The surface that the binder covers lies on a bacterial SAM-dependent methyltransferase, where the start of the chain, a helical stretch and neighbouring loops present a mix of nonpolar, polar and charged side chains.

Target sequence: MMYVEDKESFWENIYLDNDAGWDLGGATPVFERVSEELKVGKVCIVGCGRGYDAIMFAKKGFEVTAIDFADTAIGDLKKMAQENKVYVETLKKNVFDIPHKYYGQYDYVIEQTCFCAINPNRRKEYEEMAFRLLKPNALLIGLWFPLDKSKLDDGPPYGVSEKELKIFFSERWDKEKEEFPSDSIATRKNREKLIVFKKINRFDL

Starting design, a helical minibinder of 68 residues: NRLIDRIMDAFIRWYLSVRRRLRRLLRRLEENGGSPEAIRAVRRAMRALRRLARRFFRAMERLDRASR

Structure prediction before any mutation:
Amino acid sequence: MMYVEDKESFWENIYLDNDAGWDLGGATPVFERVSEELKVGKVCIVGCGRGYDAIMFAKKGFEVTAIDFADTAIGDLKKMAQENKVYVETLKKNVFDIPHKYYGQYDYVIEQTCFCAINPNRRKEYEEMAFRLLKPNALLIGLWFPLDKSKLDDGPPYGVSEKELKIFFSERWDKEKEEFPSDSIATRKNREKLIVFKKINRFDL
Amino acid sequence: NRLIDRIMDAFIRWYLSVRRRLRRLLRRLEENGGSPEAIRAVRRAMRALRRLARRFFRAMERLDRASR
Repeated sequence: MMYVEDKESFWENIYLDNDAGWDLGGATPVFERVSEELKVGKVCIVGCGRGYDAIMFAKKGFEVTAIDFADTAIGDLKKMAQENKVYVETLKKNVFDIPHKYYGQYDYVIEQTCFCAINPNRRKEYEEMAFRLLKPNALLIGLWFPLDKSKLDDGPPYGVSEKELKIFFSERWDKEKEEFPSDSIATRKNREKLIVFKKINRFDL
Repeated sequence: NRLIDRIMDAFIRWYLSVRRRLRRLLRRLEENGGSPEAIRAVRRAMRALRRLARRFFRAMERLDRASR
């Protein structure tokens, strides 16, 4: 069943109306900290928005691919990349339509506010997408939000639960890290959890 | 189908406009101590709007299939 957020124009109109409530206006403090703990590598940011985190990772020497459905978001990211003299590979695509050439390429997939933004009936497809992008034993690094809302309530954002995450990210994944970050932005503190899932090598087909 | 896409895009613009206004009303009620009943009523309206959108898209999917 198609939802309004499955349409590109839904997201583009939110950006054109300057109504992107998820947009932090800067890099995510939690990801800034996490990036310092990671070995430099290839990172894919799904649902990257205007791309503040993409620029942050690129400045630290990561090879960045940033994916978003909205033209305005990708355009703003390109401008920022040029201004900051960094390269970010941009992909204007639905995360469910990523070309096969990107499969198995990434050491890290970064998740923030993409899982809660998609049609909830497609959350299993999201898990498959993340699995296919990652190298064996590579990491899905997520700030899973909002934990204080049901997915049945009005969205997006659609609520996320740890129980649901266990169902989707199960036998093909190991949970490497789990915390309520002390450095979450004020409006998200205790409503998001940093959970890092590792792709299990034995299920790589 | 270009016409179906234009109809859906027009609906999306209308939907976002109404949703934004309802969210603004809800925020105002929450910030100014609005009655629990008023807050529940706005939340019911937002759910009704969401259900309307799902029905509309379902109908447009059927139309698109029938017009191929």

Every structure and outcome here is a computed view of the interface, and none is a laboratory measurement. Each design makes changes to the running best binder, initially the starting design, which has no reliable placement on the target.

What happens with Arg13His, Tyr15Ser and Leu16Asp, in the binder's first helix, where no contacts can yet be assigned? Predicted affinity falls, and the starting design stays. Neither version docks convincingly, so contacts cannot explain the difference.

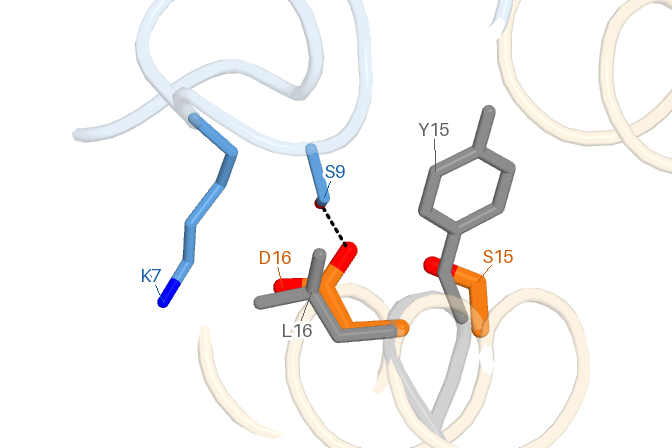
Leu16Asp and Tyr15Ser near target Lys7 and Ser9, with the old binder laid onto the new pose, old side chains gray, new ones orange and target residues blue. Here and below, any dashes link polar atoms that lie close in one sampled model; the discussion ignores those that don't recur across predictions.

How does the same unplaced helix respond to Ile12Val and Leu16Val? The pair is expected to enhance affinity and is carried forward. The binder now has a defined position, with Val12 against target Lys7, Ser9 and Phe10, and Val16 against target Phe10, Asn13 and Ile14. A smaller nonpolar side chain at one of these positions may let the helix settle around Phe10, though this design does not separate the two changes.

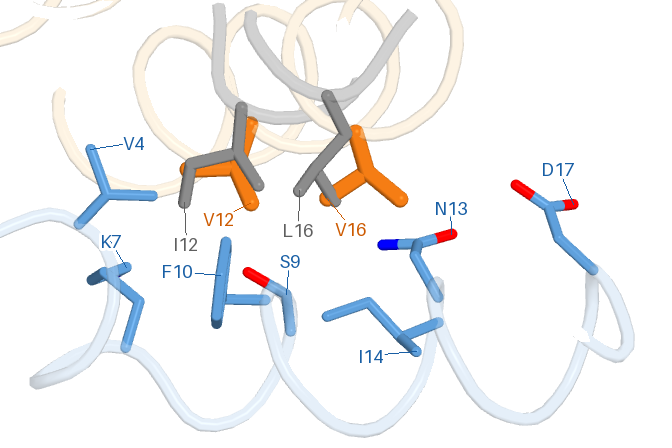
Ile12Val and Leu16Val with target Lys7, Ser9, Phe10, Asn13 and Ile14.

Binder Asp9 forms a salt bridge with target Lys7 and a hydrogen bond to target Ser9, Val16 meets the target's Phe10 patch, and Arg24 has no lasting partner. What follows from Asp9Gln, Val16Ile and Arg24Ser? Predicted binding is much weaker, and the changes are dropped. The placement becomes uncertain, perhaps in part because neutral glutamine cannot replace the salt bridge.

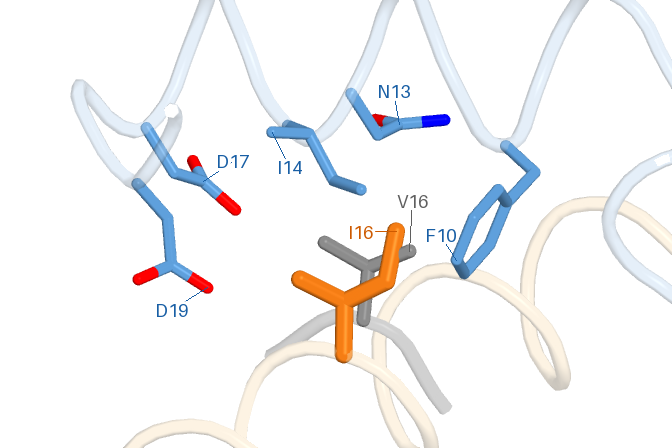
Val16Ile beside target Phe10, Asn13 and Ile14.

What of Met8Gln, with Arg43Lys and Met46Gln in the second helix? Met8 grazes target Met2 and Lys7, Met46 grazes target Asp154, and Arg43 makes no regular contact. The modelled interaction gets stronger, giving a new running best. Gln8 hydrogen-bonds to Lys7 and Gln46 rests against Asp154. Binder Arg23 gains a salt bridge to Asp154, while other contacts come and go. Amides plausibly suit these charged neighbours better than methionine does.

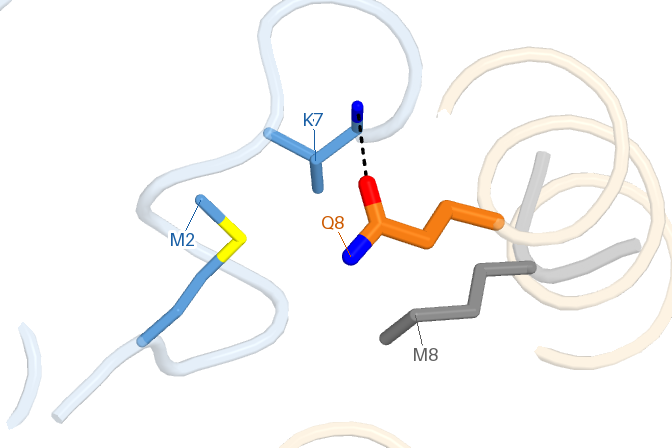
Met8Gln beside target Met2 and Lys7.

Binder Val12 and Val16 flank target Phe10, and Gln46 lies against target Asp154. How do Val12Asp, Val16Asn and Gln46Asn fare? Predicted affinity falls sharply, so the running best stands. No dependable pose remains, probably because burying polar groups against an aromatic ring costs them their water without enough compensation.

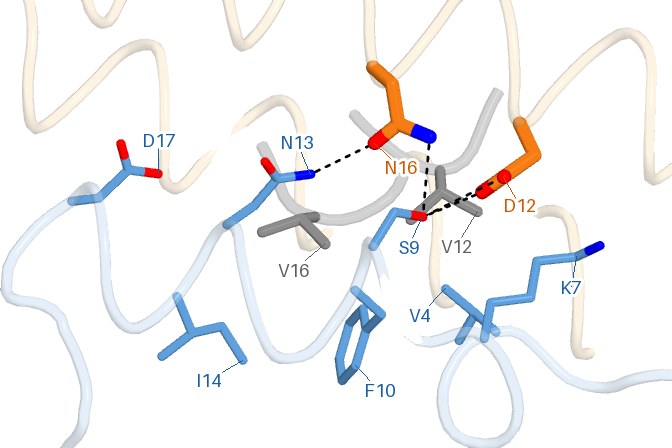
Val12Asp and Val16Asn with target Lys7, Ser9, Phe10 and Asn13.

What would Arg13Asn, Val16Asn and Arg20Tyr do? Binder Arg13 brushes target Asn13, Val16 touches target Phe10 and Asn13, and Arg20 pairs with target Asp17 while leaning on target Asp19. The set is predicted to weaken binding and is discarded. Asn16 still touches Phe10 and hydrogen-bonds to its backbone, while Tyr20 keeps only the Asp19 contact. The new bond may not repay the loss of a salt bridge and a nonpolar side chain.

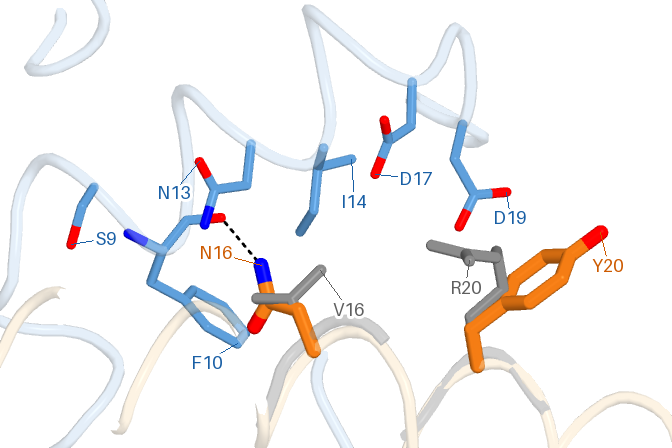
Val16Asn and Arg20Tyr with target Phe10, Asn13, Asp17 and Asp19.

Binder Arg23 pairs with target Asp154 but also sits near the like charge of target Lys149. Which way does Arg23Glu tip the balance? This single change is expected to reduce affinity greatly, and arginine stays. Glu23 loses the salt bridge and lies near target Asp19, and binder Gln46 no longer rests on Asp154. The surrounding acids appear to matter more than the lysine.

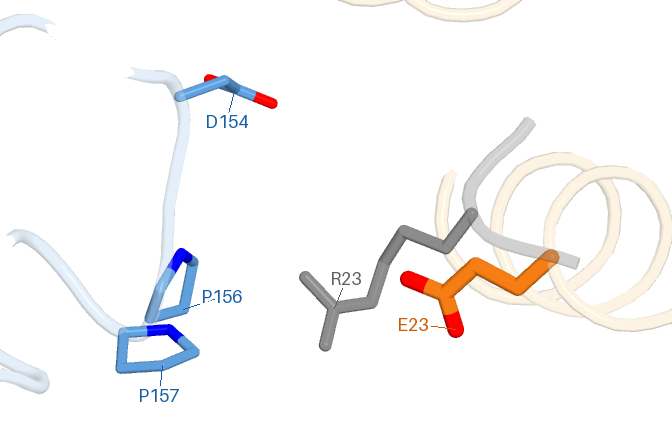
Arg23Glu near target Asp154, Pro156 and Pro157.

What comes of Tyr15Ile and Arg20Tyr, given that Tyr15 covers target Val4 and Phe10 and Arg20 bridges to target Asp17? The modelled interaction gets far weaker, and neither change is kept. The binder has no settled position, possibly because it gives up a broad aromatic surface and a charge pair together.

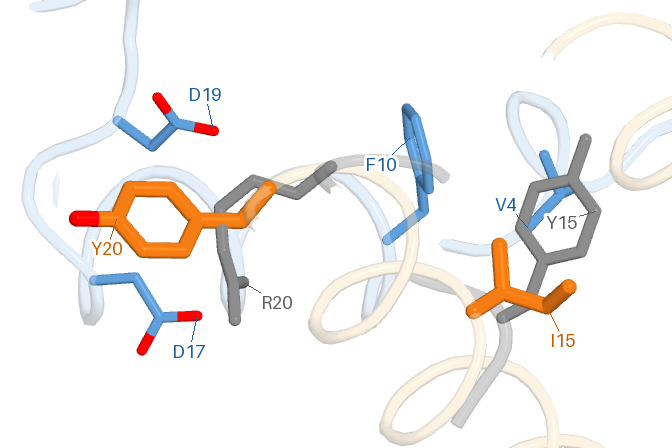
Arg20Tyr and Tyr15Ile with target Val4, Phe10, Asp17 and Asp19.

How do Ala53Ser, Arg54Asp and Ala59Ser play out, at second-helix positions with no persistent target contact? Predicted affinity rises, and all three join the running best. Asp54 lies against target Tyr3, Ser53 skims target Val4, and Ser59 stays clear. Binder Arg19 and Arg20 lose their packing against target Phe10 and Asp19, respectively. A closer fit to the start of the target chain may outweigh those losses, but the credit cannot be divided.

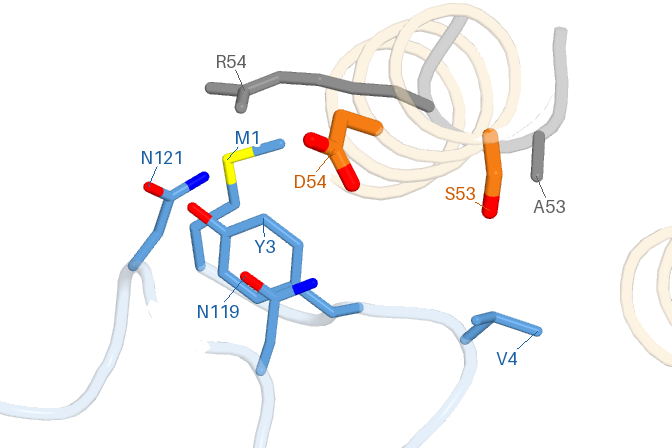
Arg54Asp and Ala53Ser near target Met1, Tyr3 and Val4.

Binder Asp9 holds target Lys7 and Ser9, Arg19 hydrogen-bonds to the backbone of target Gly155, and Arg50 lies on target Tyr158. What is the effect of Asp9Tyr, Arg19Ser and Arg50Tyr? They are predicted to weaken binding severely and are set aside. No reliable pose survives, suggesting that at least one of these charged side chains helps position the binder.

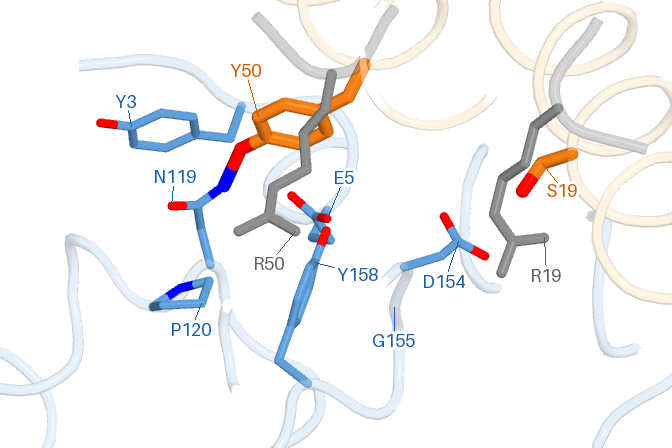
Arg50Tyr and Arg19Ser with target Glu5, Asp154, Gly155 and Tyr158.

What does Val16Leu do alone, where valine touches target Phe10 and Asn13? Predicted binding is stronger, and leucine is retained. It contacts target Phe10 and Ile14, and binder Arg23 adds a hydrogen bond to the backbone of target Pro156. Leucine's longer reach probably suits this nonpolar patch. Since this restores the starting residue, the earlier gain from the valine pair may have come from Ile12Val, although the surrounding sequence now differs.

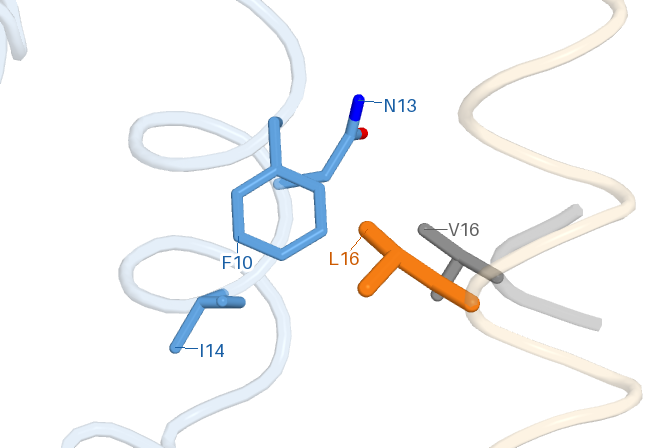
Val16Leu beside target Phe10, Asn13 and Ile14.

With binder Ser53 just reaching target Val4 and Asp54 against target Tyr3, what do Ser53Trp and Asp54Glu bring? Predicted affinity falls steeply, leaving the running best in place. Trp53 presses on target Val4 and Lys7 and hydrogen-bonds to the backbone of target Met2, while Glu54 meets target Met1. However, binder Asp5 and Asp9 lose their salt bridges to Lys7. The bulky ring may make its contacts at the expense of more valuable ones.

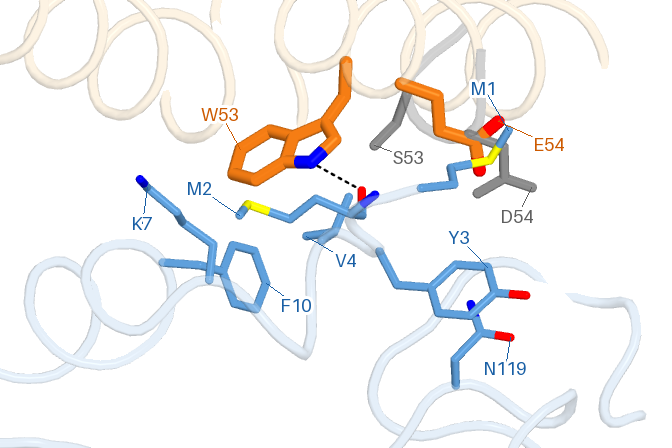
Ser53Trp and Asp54Glu with target Met1, Met2, Tyr3, Val4 and Lys7.

What about Arg50Phe and Arg58Phe? Arg50 rests on target Tyr158 and hydrogen-bonds to the backbone of target Lys151, while Arg58 touches target Met1. The pair is expected to reduce affinity substantially and is not adopted. The rings keep the Tyr158 and Met1 contacts, but the Lys151 bond disappears, as does binder Arg19's bond to target Pro156. Packing alone seems a poor substitute for arginine's charge and hydrogen bonding.

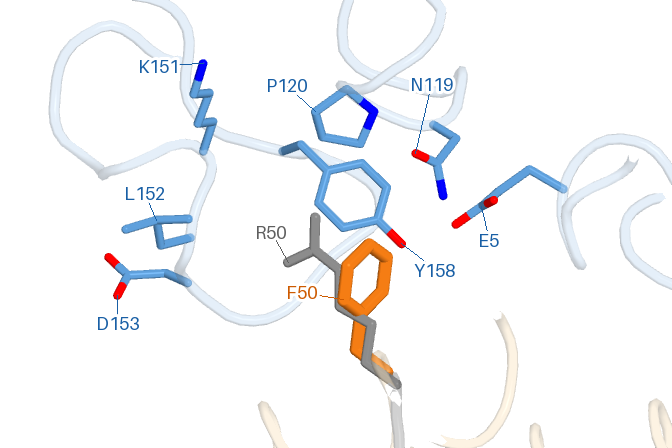
Arg50Phe near target Glu5, Lys151 and Tyr158.

Binder Val12 and Tyr15 both meet target Phe10, while binder Phe57 spans target Met2, Tyr3, Val4 and Lys7. What results from Val12Asp, Tyr15Val and Phe57Asp? Predicted binding is far weaker, and the running best is unchanged. The binder can no longer be placed with confidence, probably because two large rings are gone and charges now occupy positions that supplied nonpolar packing.

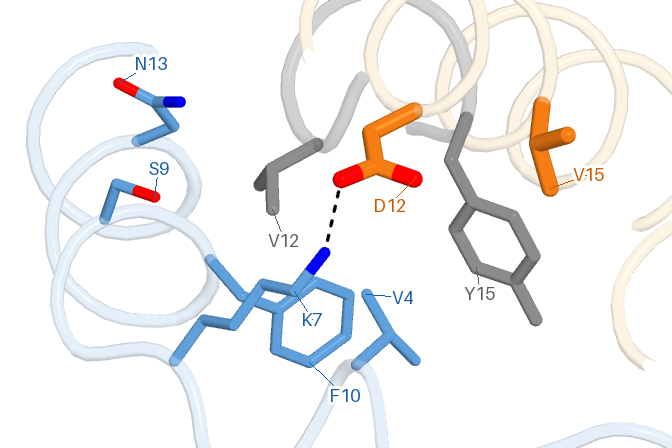
Val12Asp and Tyr15Val with target Val4, Lys7, Ser9 and Phe10.

Binder Leu16 covers target Phe10 and Ile14, and Arg20 pairs with target Asp17. Where do Leu16Met and Arg20His lead? The modelled interaction gets weaker, so both are dropped. Met16 still covers the patch, but His20 only grazes target Asn13, Asp17 and Asp19, and binder Tyr15 slips off Phe10. The missing salt bridge and aromatic contact could both contribute.

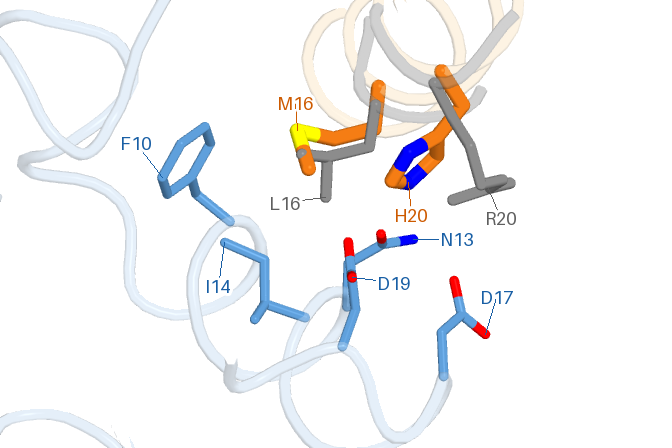
Leu16Met and Arg20His with target Phe10, Asn13, Ile14, Asp17 and Asp19.

How do Arg13Ser and Arg50Asn compare, when Arg13 only brushes target Asn13 and Arg50 engages target Tyr158 and the Lys151 backbone? Predicted affinity falls, and both arginines stay. Ser13 keeps the same faint contact, whereas Asn50 loses both partners and just reaches target Asp154. The contacts point to the shorter, neutral side chain at position 50 as the likelier cause, without proving it.

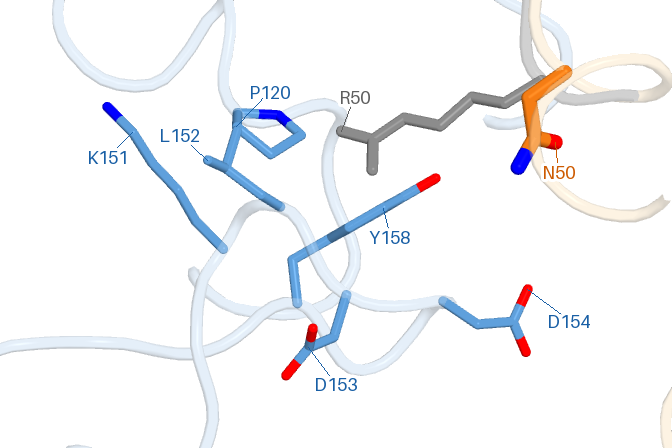
Arg50Asn near target Lys151, Asp154 and Tyr158.

Binder Arg19 hydrogen-bonds to the backbone of target Gly155 and Pro156, and Arg50 contacts target Lys151 and Tyr158. What happens with Arg19Gln and Arg50Lys? Together they are predicted to strengthen binding, and both are kept. Gln19 hydrogen-bonds to target Asp154 and the Gly155 backbone, while Lys50 forms a salt bridge with target Glu5. Binder Arg20 adds a salt bridge to target Asp19, and binder Arg23 bonds to the Gly155 backbone and no longer sits close to target Lys149. Better charge pairing across the interface is a plausible explanation.

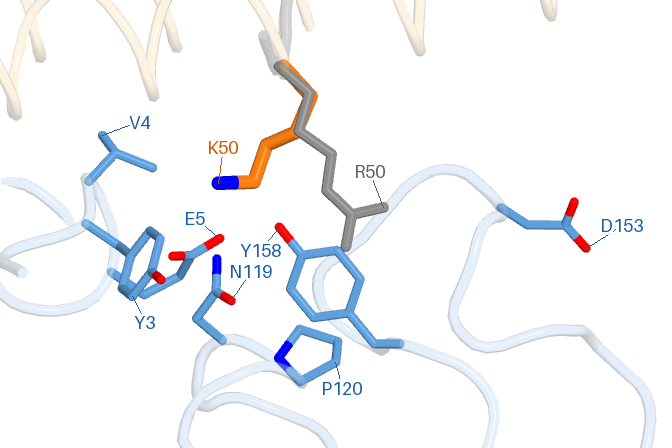
Arg50Lys near target Tyr3, Glu5 and Tyr158.

What do Gln46Tyr and Phe57Glu do, with Gln46 against target Asp154 and Phe57 across target Met2, Tyr3, Val4 and Lys7? The modelled interaction gets much weaker, and neither is adopted. The pose becomes uncertain. Glutamate probably cannot stand in for the ring on that largely nonpolar surface, though the bulk of Tyr46 may also play a part.

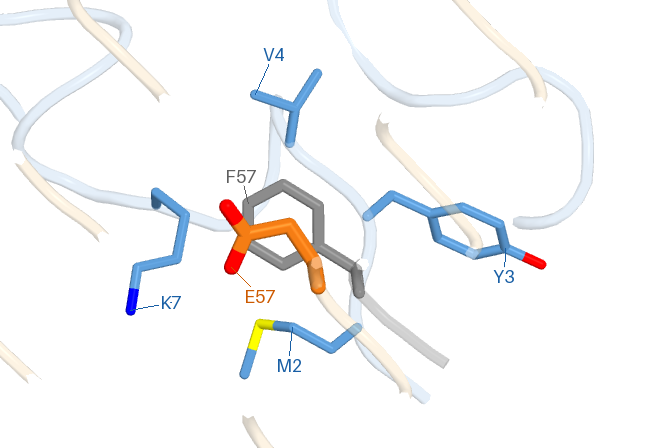
Phe57Glu with target Met2, Tyr3, Val4 and Lys7.

The overall best is the design that introduces Arg19Gln and Arg50Lys. It also carries Met8Gln, Ile12Val, Arg43Lys, Met46Gln, Ala53Ser, Arg54Asp and Ala59Ser. Its interface is modelled with confidence, and its predicted binding is far stronger than that of the starting design.

Final design: NRLIDRIQDAFVRWYLSVQRRLRRLLRRLEENGGSPEAIRAVKRAQRALKRLSDRFFRSMERLDRASR

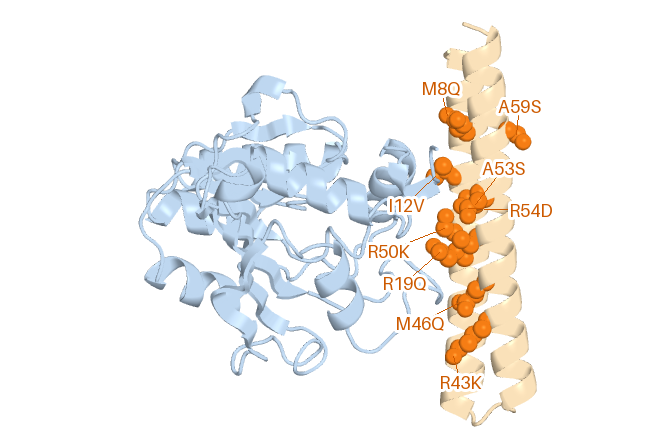
The whole final complex, with the target pale blue, the binder pale orange and the side chains that differ from the start shown as orange spheres.

Against this target, the predictions favor a nonpolar centre: on the binder, a compact Val12, an aromatic Tyr15 and a longer aliphatic Leu16 around target Phe10, with the Phe57 ring over the start of the target chain. Around that centre they favor complementary charges. Binder Asp5 and Asp9 pair with target Lys7, binder Arg20 with target Asp17 and Asp19, binder Arg23 with target Asp154, and binder Lys50 with target Glu5. Glutamines at binder positions 8, 19 and 46 add contacts to target Lys7 and the Asp154 loop.

The predictions disfavor an acid at binder position 23, polar or charged side chains in the nonpolar centre, loss of the rings at 15 and 57, neutral replacements at 9, 20 and 50, and a bulky ring at 53. Only leucine over valine at 16 and arginine over glutamate at 23 rest on single changes; the other preferences are inferred from contacts and from changes made together.